Minibinder mutations against the cell division protein ZapA from Falseniella ignava

Target sequence: MHKRFRTTINGKDYVITGEKSAQHMDVVIDLLKTQLEQLHHIDPTLDTTDRCILMAINAISDSLSRENRIKQLEEEIQAIKSQNGMNFK

Starting binder sequence: MSELRKKLKELFEENGIDFDSFVSAVENVSSTGDSERALAELSSENGNDTTKKALIVLGLAVYLFMRQGDEEQAELFFILLQMVLEDS

Here is the predicted structure of the unmutated complex.
Amino acid sequence: MHKRFRTTINGKDYVITGEKSAQHMDVVIDLLKTQLEQLHHIDPTLDTTDRCILMAINAISDSLSRENRIKQLEEEIQAIKSQNGMNFK
Amino acid sequence: MSELRKKLKELFEENGIDFDSFVSAVENVSSTGDSERALAELSSENGNDTTKKALIVLGLAVYLFMRQGDEEQAELFFILLQMVLEDS
Repeated sequence: MHKRFRTTINGKDYVITGEKSAQHMDVVIDLLKTQLEQLHHIDPTLDTTDRCILMAINAISDSLSRENRIKQLEEEIQAIKSQNGMNFK
Repeated sequence: MSELRKKLKELFEENGIDFDSFVSAVENVSSTGDSERALAELSSENGNDTTKKALIVLGLAVYLFMRQGDEEQAELFFILLQMVLEDS
């Protein structure tokens, strides 16, 4: 089930769709805006494009770390199953 | 989520980047784990302007969140991508 959420970023309106609650989306959108502001305070010479690129790089790094963690956990589960004599064909 | 994938593809191709080549590169990089180098190579192959670089990096974030089933994060990074393209 998809819900529609409206927000304003840099004076422009956007519509976001998703399955989460309005309260959840408010938190996520506020976090996004906070991260953009934090990058500006760290380096005021960064324009909007640079800040968005840095946010994307961080998100990509986090996504890849999660995938590696999932792979590690899957390997651990497989090892436990083999140790317990379960068939994992 | 197929709607967002279609929008992303259209945006890539409107800006001169073959989306299928992008997806193939991303899937290859995910198996090797060197995404930053692959992103740099994709940017070089499609030109060196800042707009195309932003499209590839932000588009990668959108794509990865879609692949993980995180529709909300994918939509948010798509908004960032639209914002960047409108500022350029």

All structures and binding effects described here were computed, not measured.

Trial 1. The binder mutations Leu64Ile and Glu71Arg had no expected effect on affinity. Ile64 still lay against target Ile60 but no longer reached Ser63. Arg71 rested on target Thr17, giving up a hydrogen bond to His2 but removing a negative charge near Glu19. Gains and losses may have cancelled, and the starting design remained the running best.

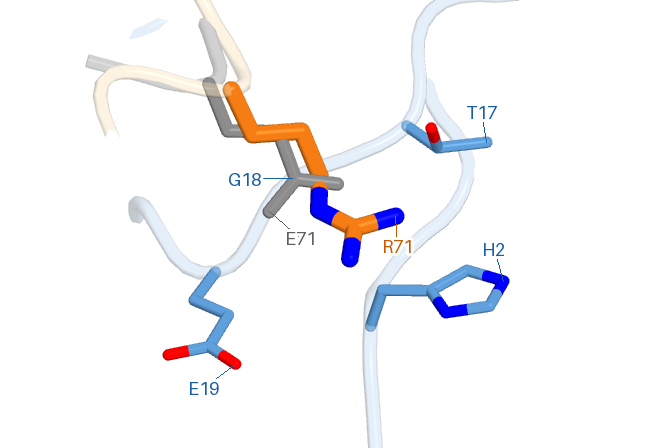
Glu71Arg near target His2, Thr17 and Glu19, with the old side chain gray, the new one orange and target residues blue. The close-ups each come from a single predicted structure, whose polar contacts are dashed; the text goes by what most predictions agree on, which may be fewer bonds.

Trial 2. In simulations of the complex, the Ala61Ile and Leu76Ile variant bound far less favorably than the running best. Binder Ala61 had fitted against target Ala56 and Ile60, and Leu76 against Ile16, Val28 and Leu32. The variant could not be placed reliably. A bulky, branched residue may have crowded the space at 61, although either mutation could have been responsible.

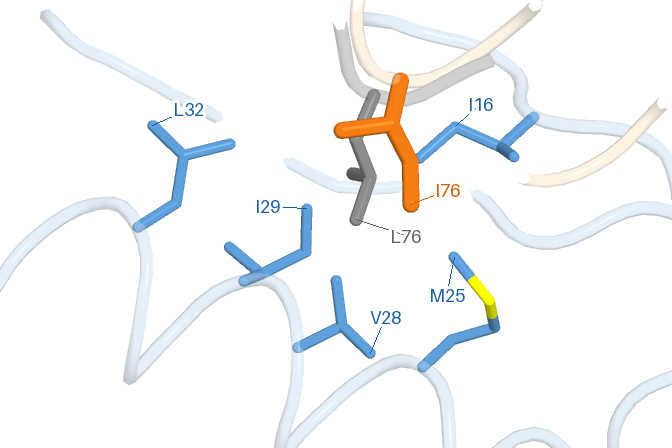
Leu76Ile near target Ile16, Val28 and Leu32.

Trial 3. For predicted binding, Glu71Ser with Leu76Ala was inconsequential. Ser71 lost the hydrogen bond to target His2 and only grazed Lys20, while Ala76 retained Leu32 but let go of Ile16 and Val28. Neither original side chain appeared essential.

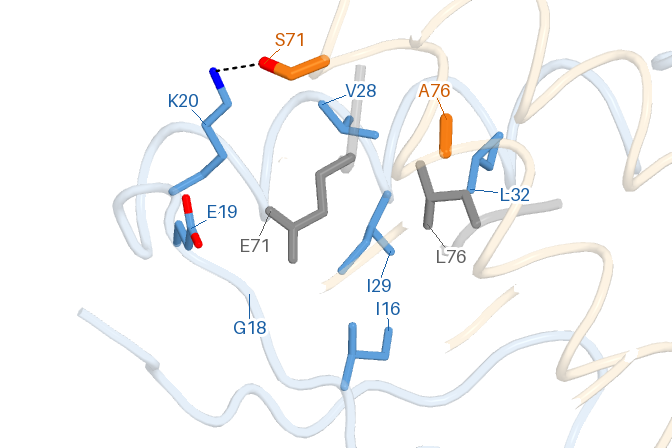
Leu76Ala and Glu71Ser near target Ile16, Lys20, Val28 and Leu32.

Trial 4. Leu80Phe with Met83His seemed to diminish modelled affinity greatly. Binder Leu80 had nestled among target Leu32, Cys52 and Met55, with Met83 against Ile9, Asn10 and Thr48. No dependable binding arrangement emerged. Rigid rings, one of them polar, may have fitted poorly where flexible hydrophobic chains had been.

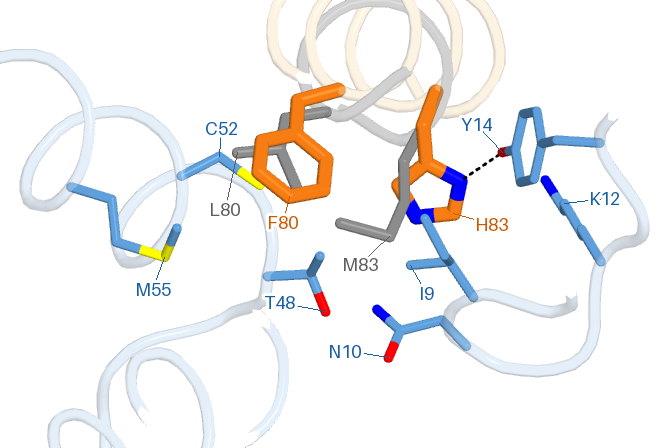
Leu80Phe and Met83His near target Ile9, Thr48, Cys52 and Met55.

Trial 5. Against the running best, the Glu72Arg, Glu75Ala and Glu86Arg variant tied on predicted affinity. Position 72 traded hydrogen bonds to the target backbone at Glu19 and Lys20 for contact with Leu31, and position 75 moved from Ile16 and Thr17 to Val28. Arg86 replaced a salt bridge to target Lys12 with contact at Tyr14 and a hydrogen bond to the Asp13 backbone. The new contacts apparently made up for the old.

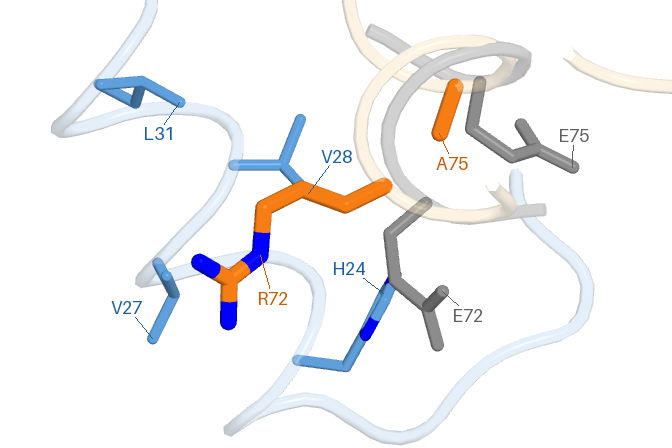
Glu72Arg and Glu75Ala near target Val28 and Leu31, with the old binder laid onto the new pose.

Trial 6. With Gln82Arg and Glu86Lys in place, the binder matched the running best in predicted binding. Position 82 only brushed target Tyr14 before and after. Lys86 gave up the salt bridge to target Lys12, so that pairing probably contributed little.

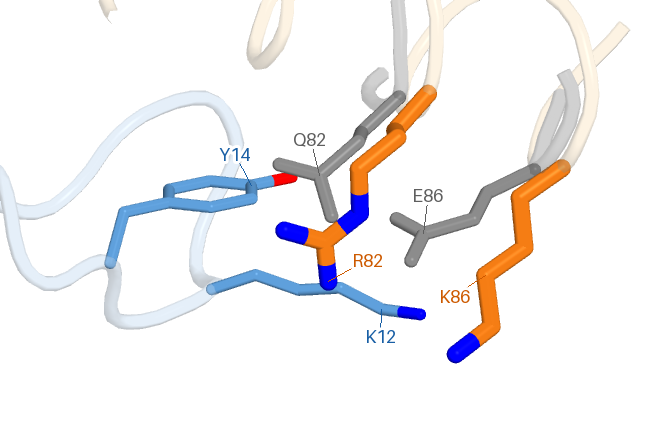
Glu86Lys and Gln82Arg near target Lys12 and Tyr14.

Trial 7. The expected effect of Thr50Ile and Leu64Ala on affinity was detrimental. Binder Thr50 had hardly reached target Thr49, whereas Leu64 had covered Ile60 and Ser63. The variant's placement was uncertain. Since isoleucine had been tolerated at 64, alanine may have been too small to cover Ile60, though Thr50Ile could have shared the blame.

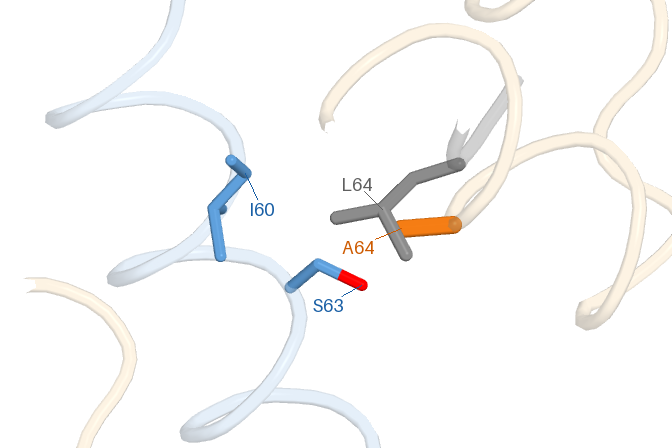
Leu64Ala near target Ile60 and Ser63.

Trial 8. In simulations, the Leu60Phe and Met83Ile variant bound far more favorably than the running best, and replaced it. Phe60 presented a broader hydrophobic face to target Ile60. Ile83 kept target Ile9 and exchanged the polar Asn10 and Thr48 for Tyr14 and Ile16, plausibly better partners for a nonpolar side chain. Binder Lys7 also gained a salt bridge to target Glu19. The shares of the two mutations could not be separated.

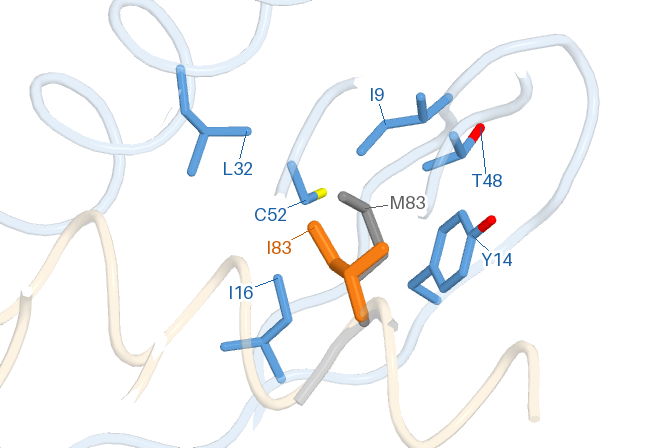
Met83Ile near target Ile9, Tyr14 and Ile16, with the old binder laid onto the new pose.

Trial 9. Gln68Thr with Asp87Glu was inconsequential for predicted binding. The shorter Thr68 lost hydrogen bonds to target Ser63 and Glu67. Glu87 preserved the aspartate's salt bridge to target Lys12, along with its hydrogen bond and packing at Tyr14, suggesting that either acid suited this spot.

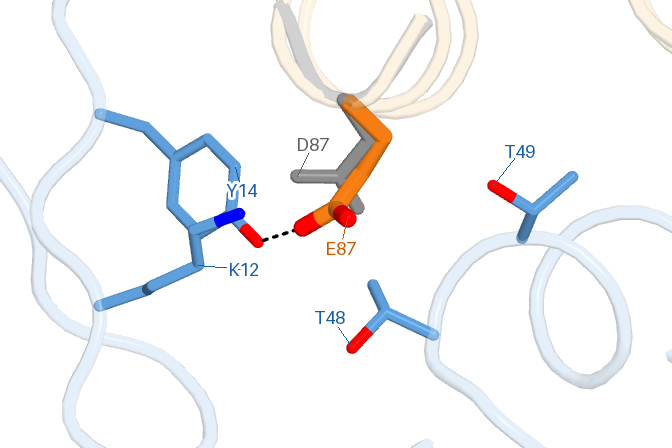
Asp87Glu near target Lys12 and Tyr14.

Trial 10. Gly33Asp with Arg67Trp seemed to lower modelled affinity. Binder Gly33 had just reached target Asn68, and Arg67 had formed a salt bridge with target Glu67. Neither replacement held a lasting contact, and the binder shifted on the target. The lost charge pair, or a side chain crowding the former glycine site, may have contributed.

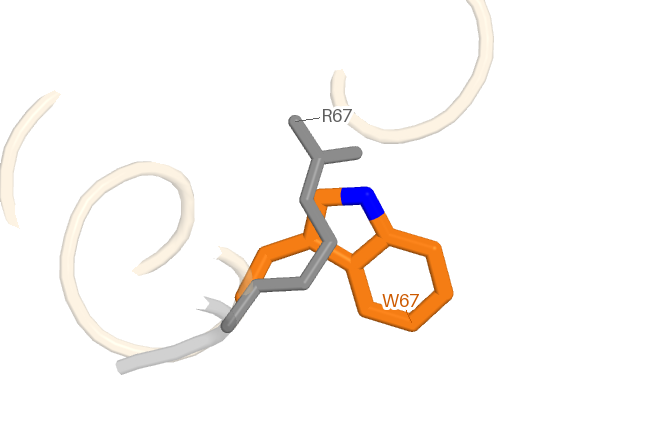
Arg67Trp, with the old binder laid onto the new pose and no target residue near enough to draw.

Trial 11. The Thr32Pro and Thr50Lys variant won on predicted affinity and became the running best. Neither threonine had engaged the target consistently. Pro32, at the start of the binder's third helix, sat against target Ser61 and Leu64. Lys50 formed salt bridges with target Asp47 and Asp50 and leaned on Thr49. Both the hydrophobic contact and the charge match plausibly helped.

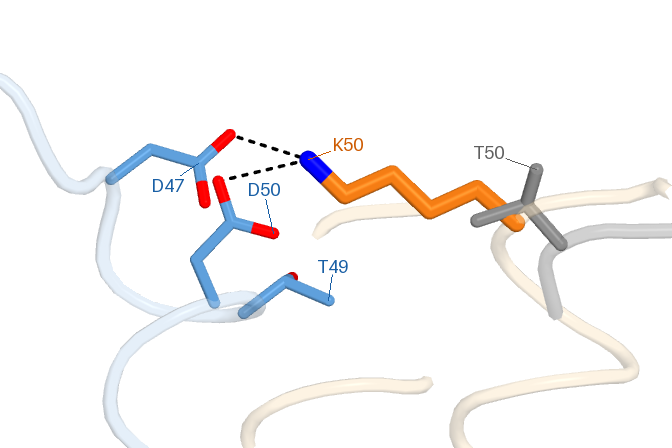
Thr50Lys near target Asp47, Thr49 and Asp50.

Trial 12. With Ser31Glu and Glu86Met in place, the binder was predicted to match the running best. Glu31 added a hydrogen bond to target Asn68, which serine had scarcely reached. Met86 stayed against target Tyr14 and Val15 but lost the hydrogen bond to the Val15 backbone, perhaps an even exchange.

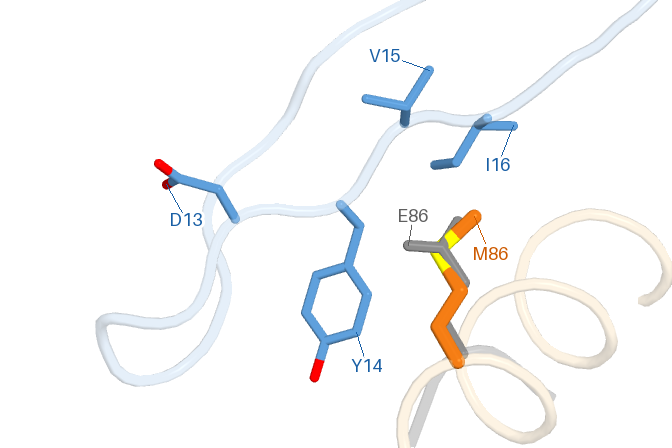
Glu86Met near target Tyr14 and Val15.

Trial 13. No effect on affinity was expected from Val57Glu with Leu76Tyr. Glu57 made firmer contact than valine with target Ile53 and Ile57. Tyr76 added target Val28 and Met55 to leucine's partners, Leu31 and Leu32, and hydrogen-bonded to Gln35. The extra contacts brought no gain, possibly because placing a charge against hydrophobic residues carried a cost.

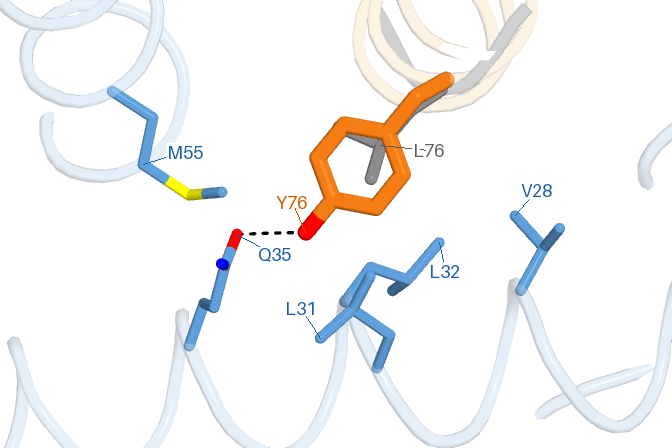
Leu76Tyr near target Val28, Leu31, Leu32, Gln35 and Met55.

Trial 14. In simulations, the Pro32Ile and Glu75Met variant bound much less favorably than the running best. Ile32 kept target Ser61 but lost Leu64, and Met75 made no persistent contact where glutamate had hydrogen-bonded to target His24. Binder Ile79 also parted from target Val28. Alanine had been tolerated at 75 earlier, which hinted that losing the proline mattered more.

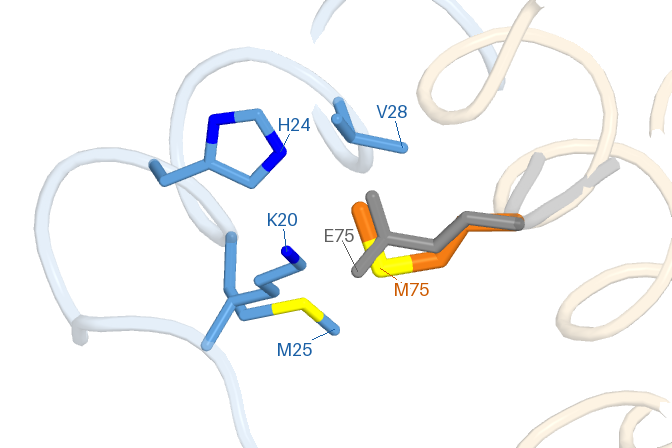
Glu75Met near target His24 and Met25.

Trial 15. For predicted binding, Gln82Asn, Ile83Leu and Val84Ser together were harmful. The shorter Asn82 lost glutamine's packing on target Ile16 and its hydrogen bonds to Thr17. Leu83 left target Ile9, Tyr14 and Ile16 for Asn10 and Thr48, while Ser84 kept Thr49 but lost Cys52. The binder's last helix had apparently loosened its hold on the target's strands.

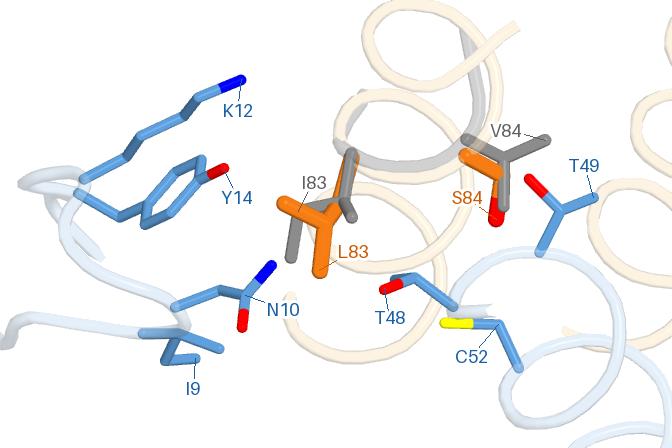
Ile83Leu and Val84Ser near target Ile9, Asn10, Thr48 and Thr49, with the old binder laid onto the new pose.

Trial 16. Lys7Arg, Arg67Lys and Leu76Met seemed to enhance modelled affinity, and all three were carried forward. Lys7 had hydrogen-bonded to target His2, whereas Arg7 lay against it and hydrogen-bonded to the side chain and backbone of Thr17. The flexible Met76 reached target Val28 and Met55 as well as Leu31 and Leu32. Lys67 lost the salt bridge to target Glu67, so the gain more likely came from the other two positions.

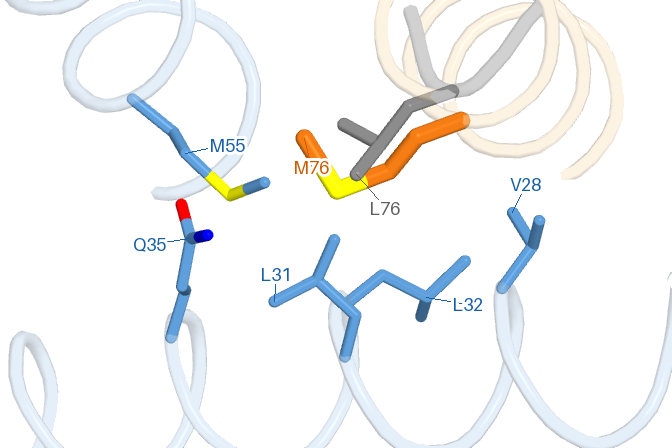
Leu76Met near target Val28, Leu31, Leu32 and Met55.

Trial 17. Against the running best, the Ser30Tyr, Ser31Tyr and Pro32Asn variant lost on predicted affinity. The backbone hydrogen bond from binder position 30 to target Asn68 disappeared, and Tyr30 only skimmed Leu64 and Glu67. Tyr31 found no stable partner, and Asn32 lost proline's contacts with target Ser61 and Leu64. This turn seemed better served by compact residues.

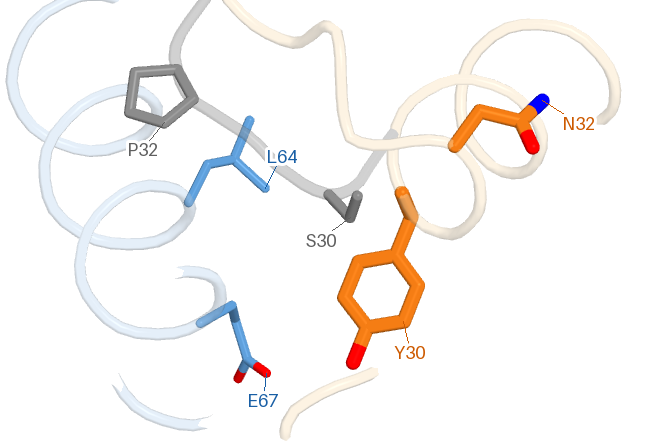
Pro32Asn and Ser30Tyr near target Leu64 and Glu67, with the old binder laid onto the new pose.

Trial 18. With Arg7Lys, Ile56Phe and Gln68Thr in place, the binder was predicted to underperform the running best. Lys7 stayed beside target His2 but lost the hydrogen bonds to Thr17, and Thr68 lost the one to Ser63. Position 56 had no regular target contact in either form. Gln68Thr had been tolerated in trial 9, so the lost arginine or a poor fit of Phe56 within the binder was the likelier cause.

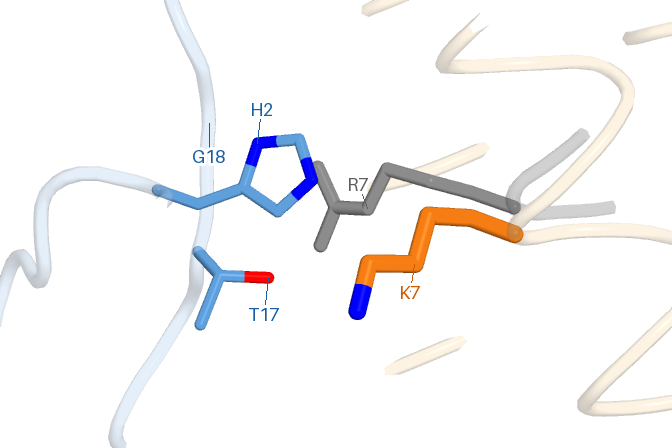
Arg7Lys near target His2 and Thr17.

Trial 19. The expected effect of Arg7His, Ile79Val and Ile83Leu on affinity was detrimental. His7 touched target His2 but not Thr17. The smaller Val79 held target Ile16 and Leu32 but lost Met25 and Val28. Leu83 kept target Ile9 and Tyr14 and added Ile16, so the contacts pointed more to positions 7 and 79.

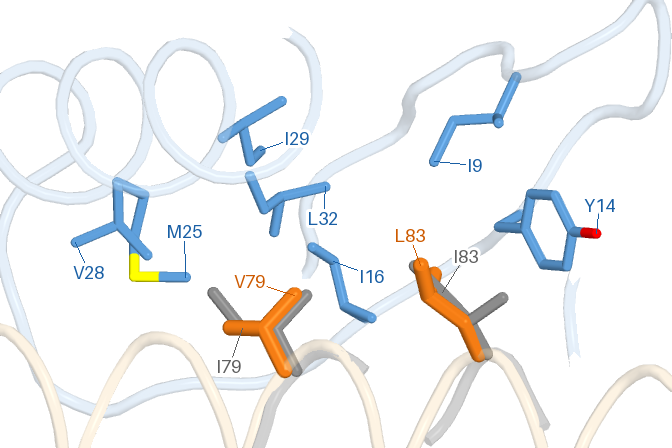
Ile79Val and Ile83Leu near target Ile9, Tyr14, Ile16, Met25 and Val28.

The best design overall came from trial 16 and was predicted to bind far better than the start. It carried Lys7Arg, Thr32Pro, Thr50Lys, Leu60Phe, Arg67Lys, Leu76Met and Met83Ile.

Final binder sequence: MSELRKRLKELFEENGIDFDSFVSAVENVSSPGDSERALAELSSENGNDKTKKALIVLGFAVYLFMKQGDEEQAEMFFILLQIVLEDS

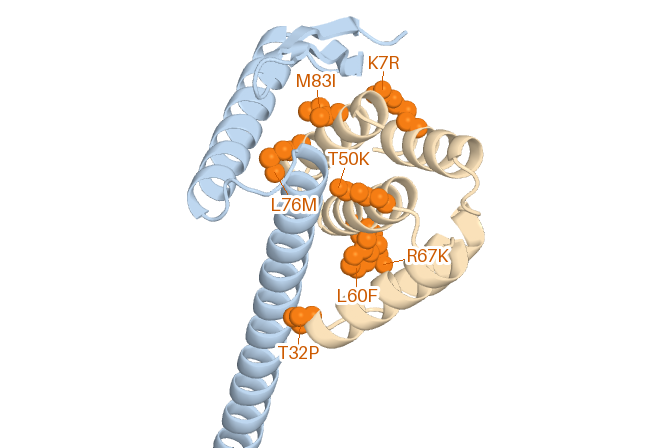
The final complex, with the target pale blue, the binder pale orange and side chains that differ from the start as orange spheres.

The predictions favored a hydrophobic core built on the binder's fourth and fifth helices. Phe60, a small Ala61 and a leucine or isoleucine at 64 covered target Ile60, while Leu58, Phe65 and Phe77, never varied, lay along the target helix from Cys52 to Ser63. Met76, Ile79 and Leu80 gathered around target Leu32, although position 76 also tolerated alanine and tyrosine. Ile83 met target Ile9 and Tyr14, and Val84 met Cys52.

Around that core, the predictions favored proline at 32 against target Leu64, lysine at 50 beside Asp47 and Asp50, arginine at 7 and glutamine at 82 reaching Thr17, and an acid at 87 near Lys12. Positions 71 and 86 were permissive. Changes to avoid, each seen only alongside others, included added bulk at 61, rings at 80 and 83, leucine at 83, smaller side chains at 64, 79 and 84, and replacement of Pro32 or Arg7.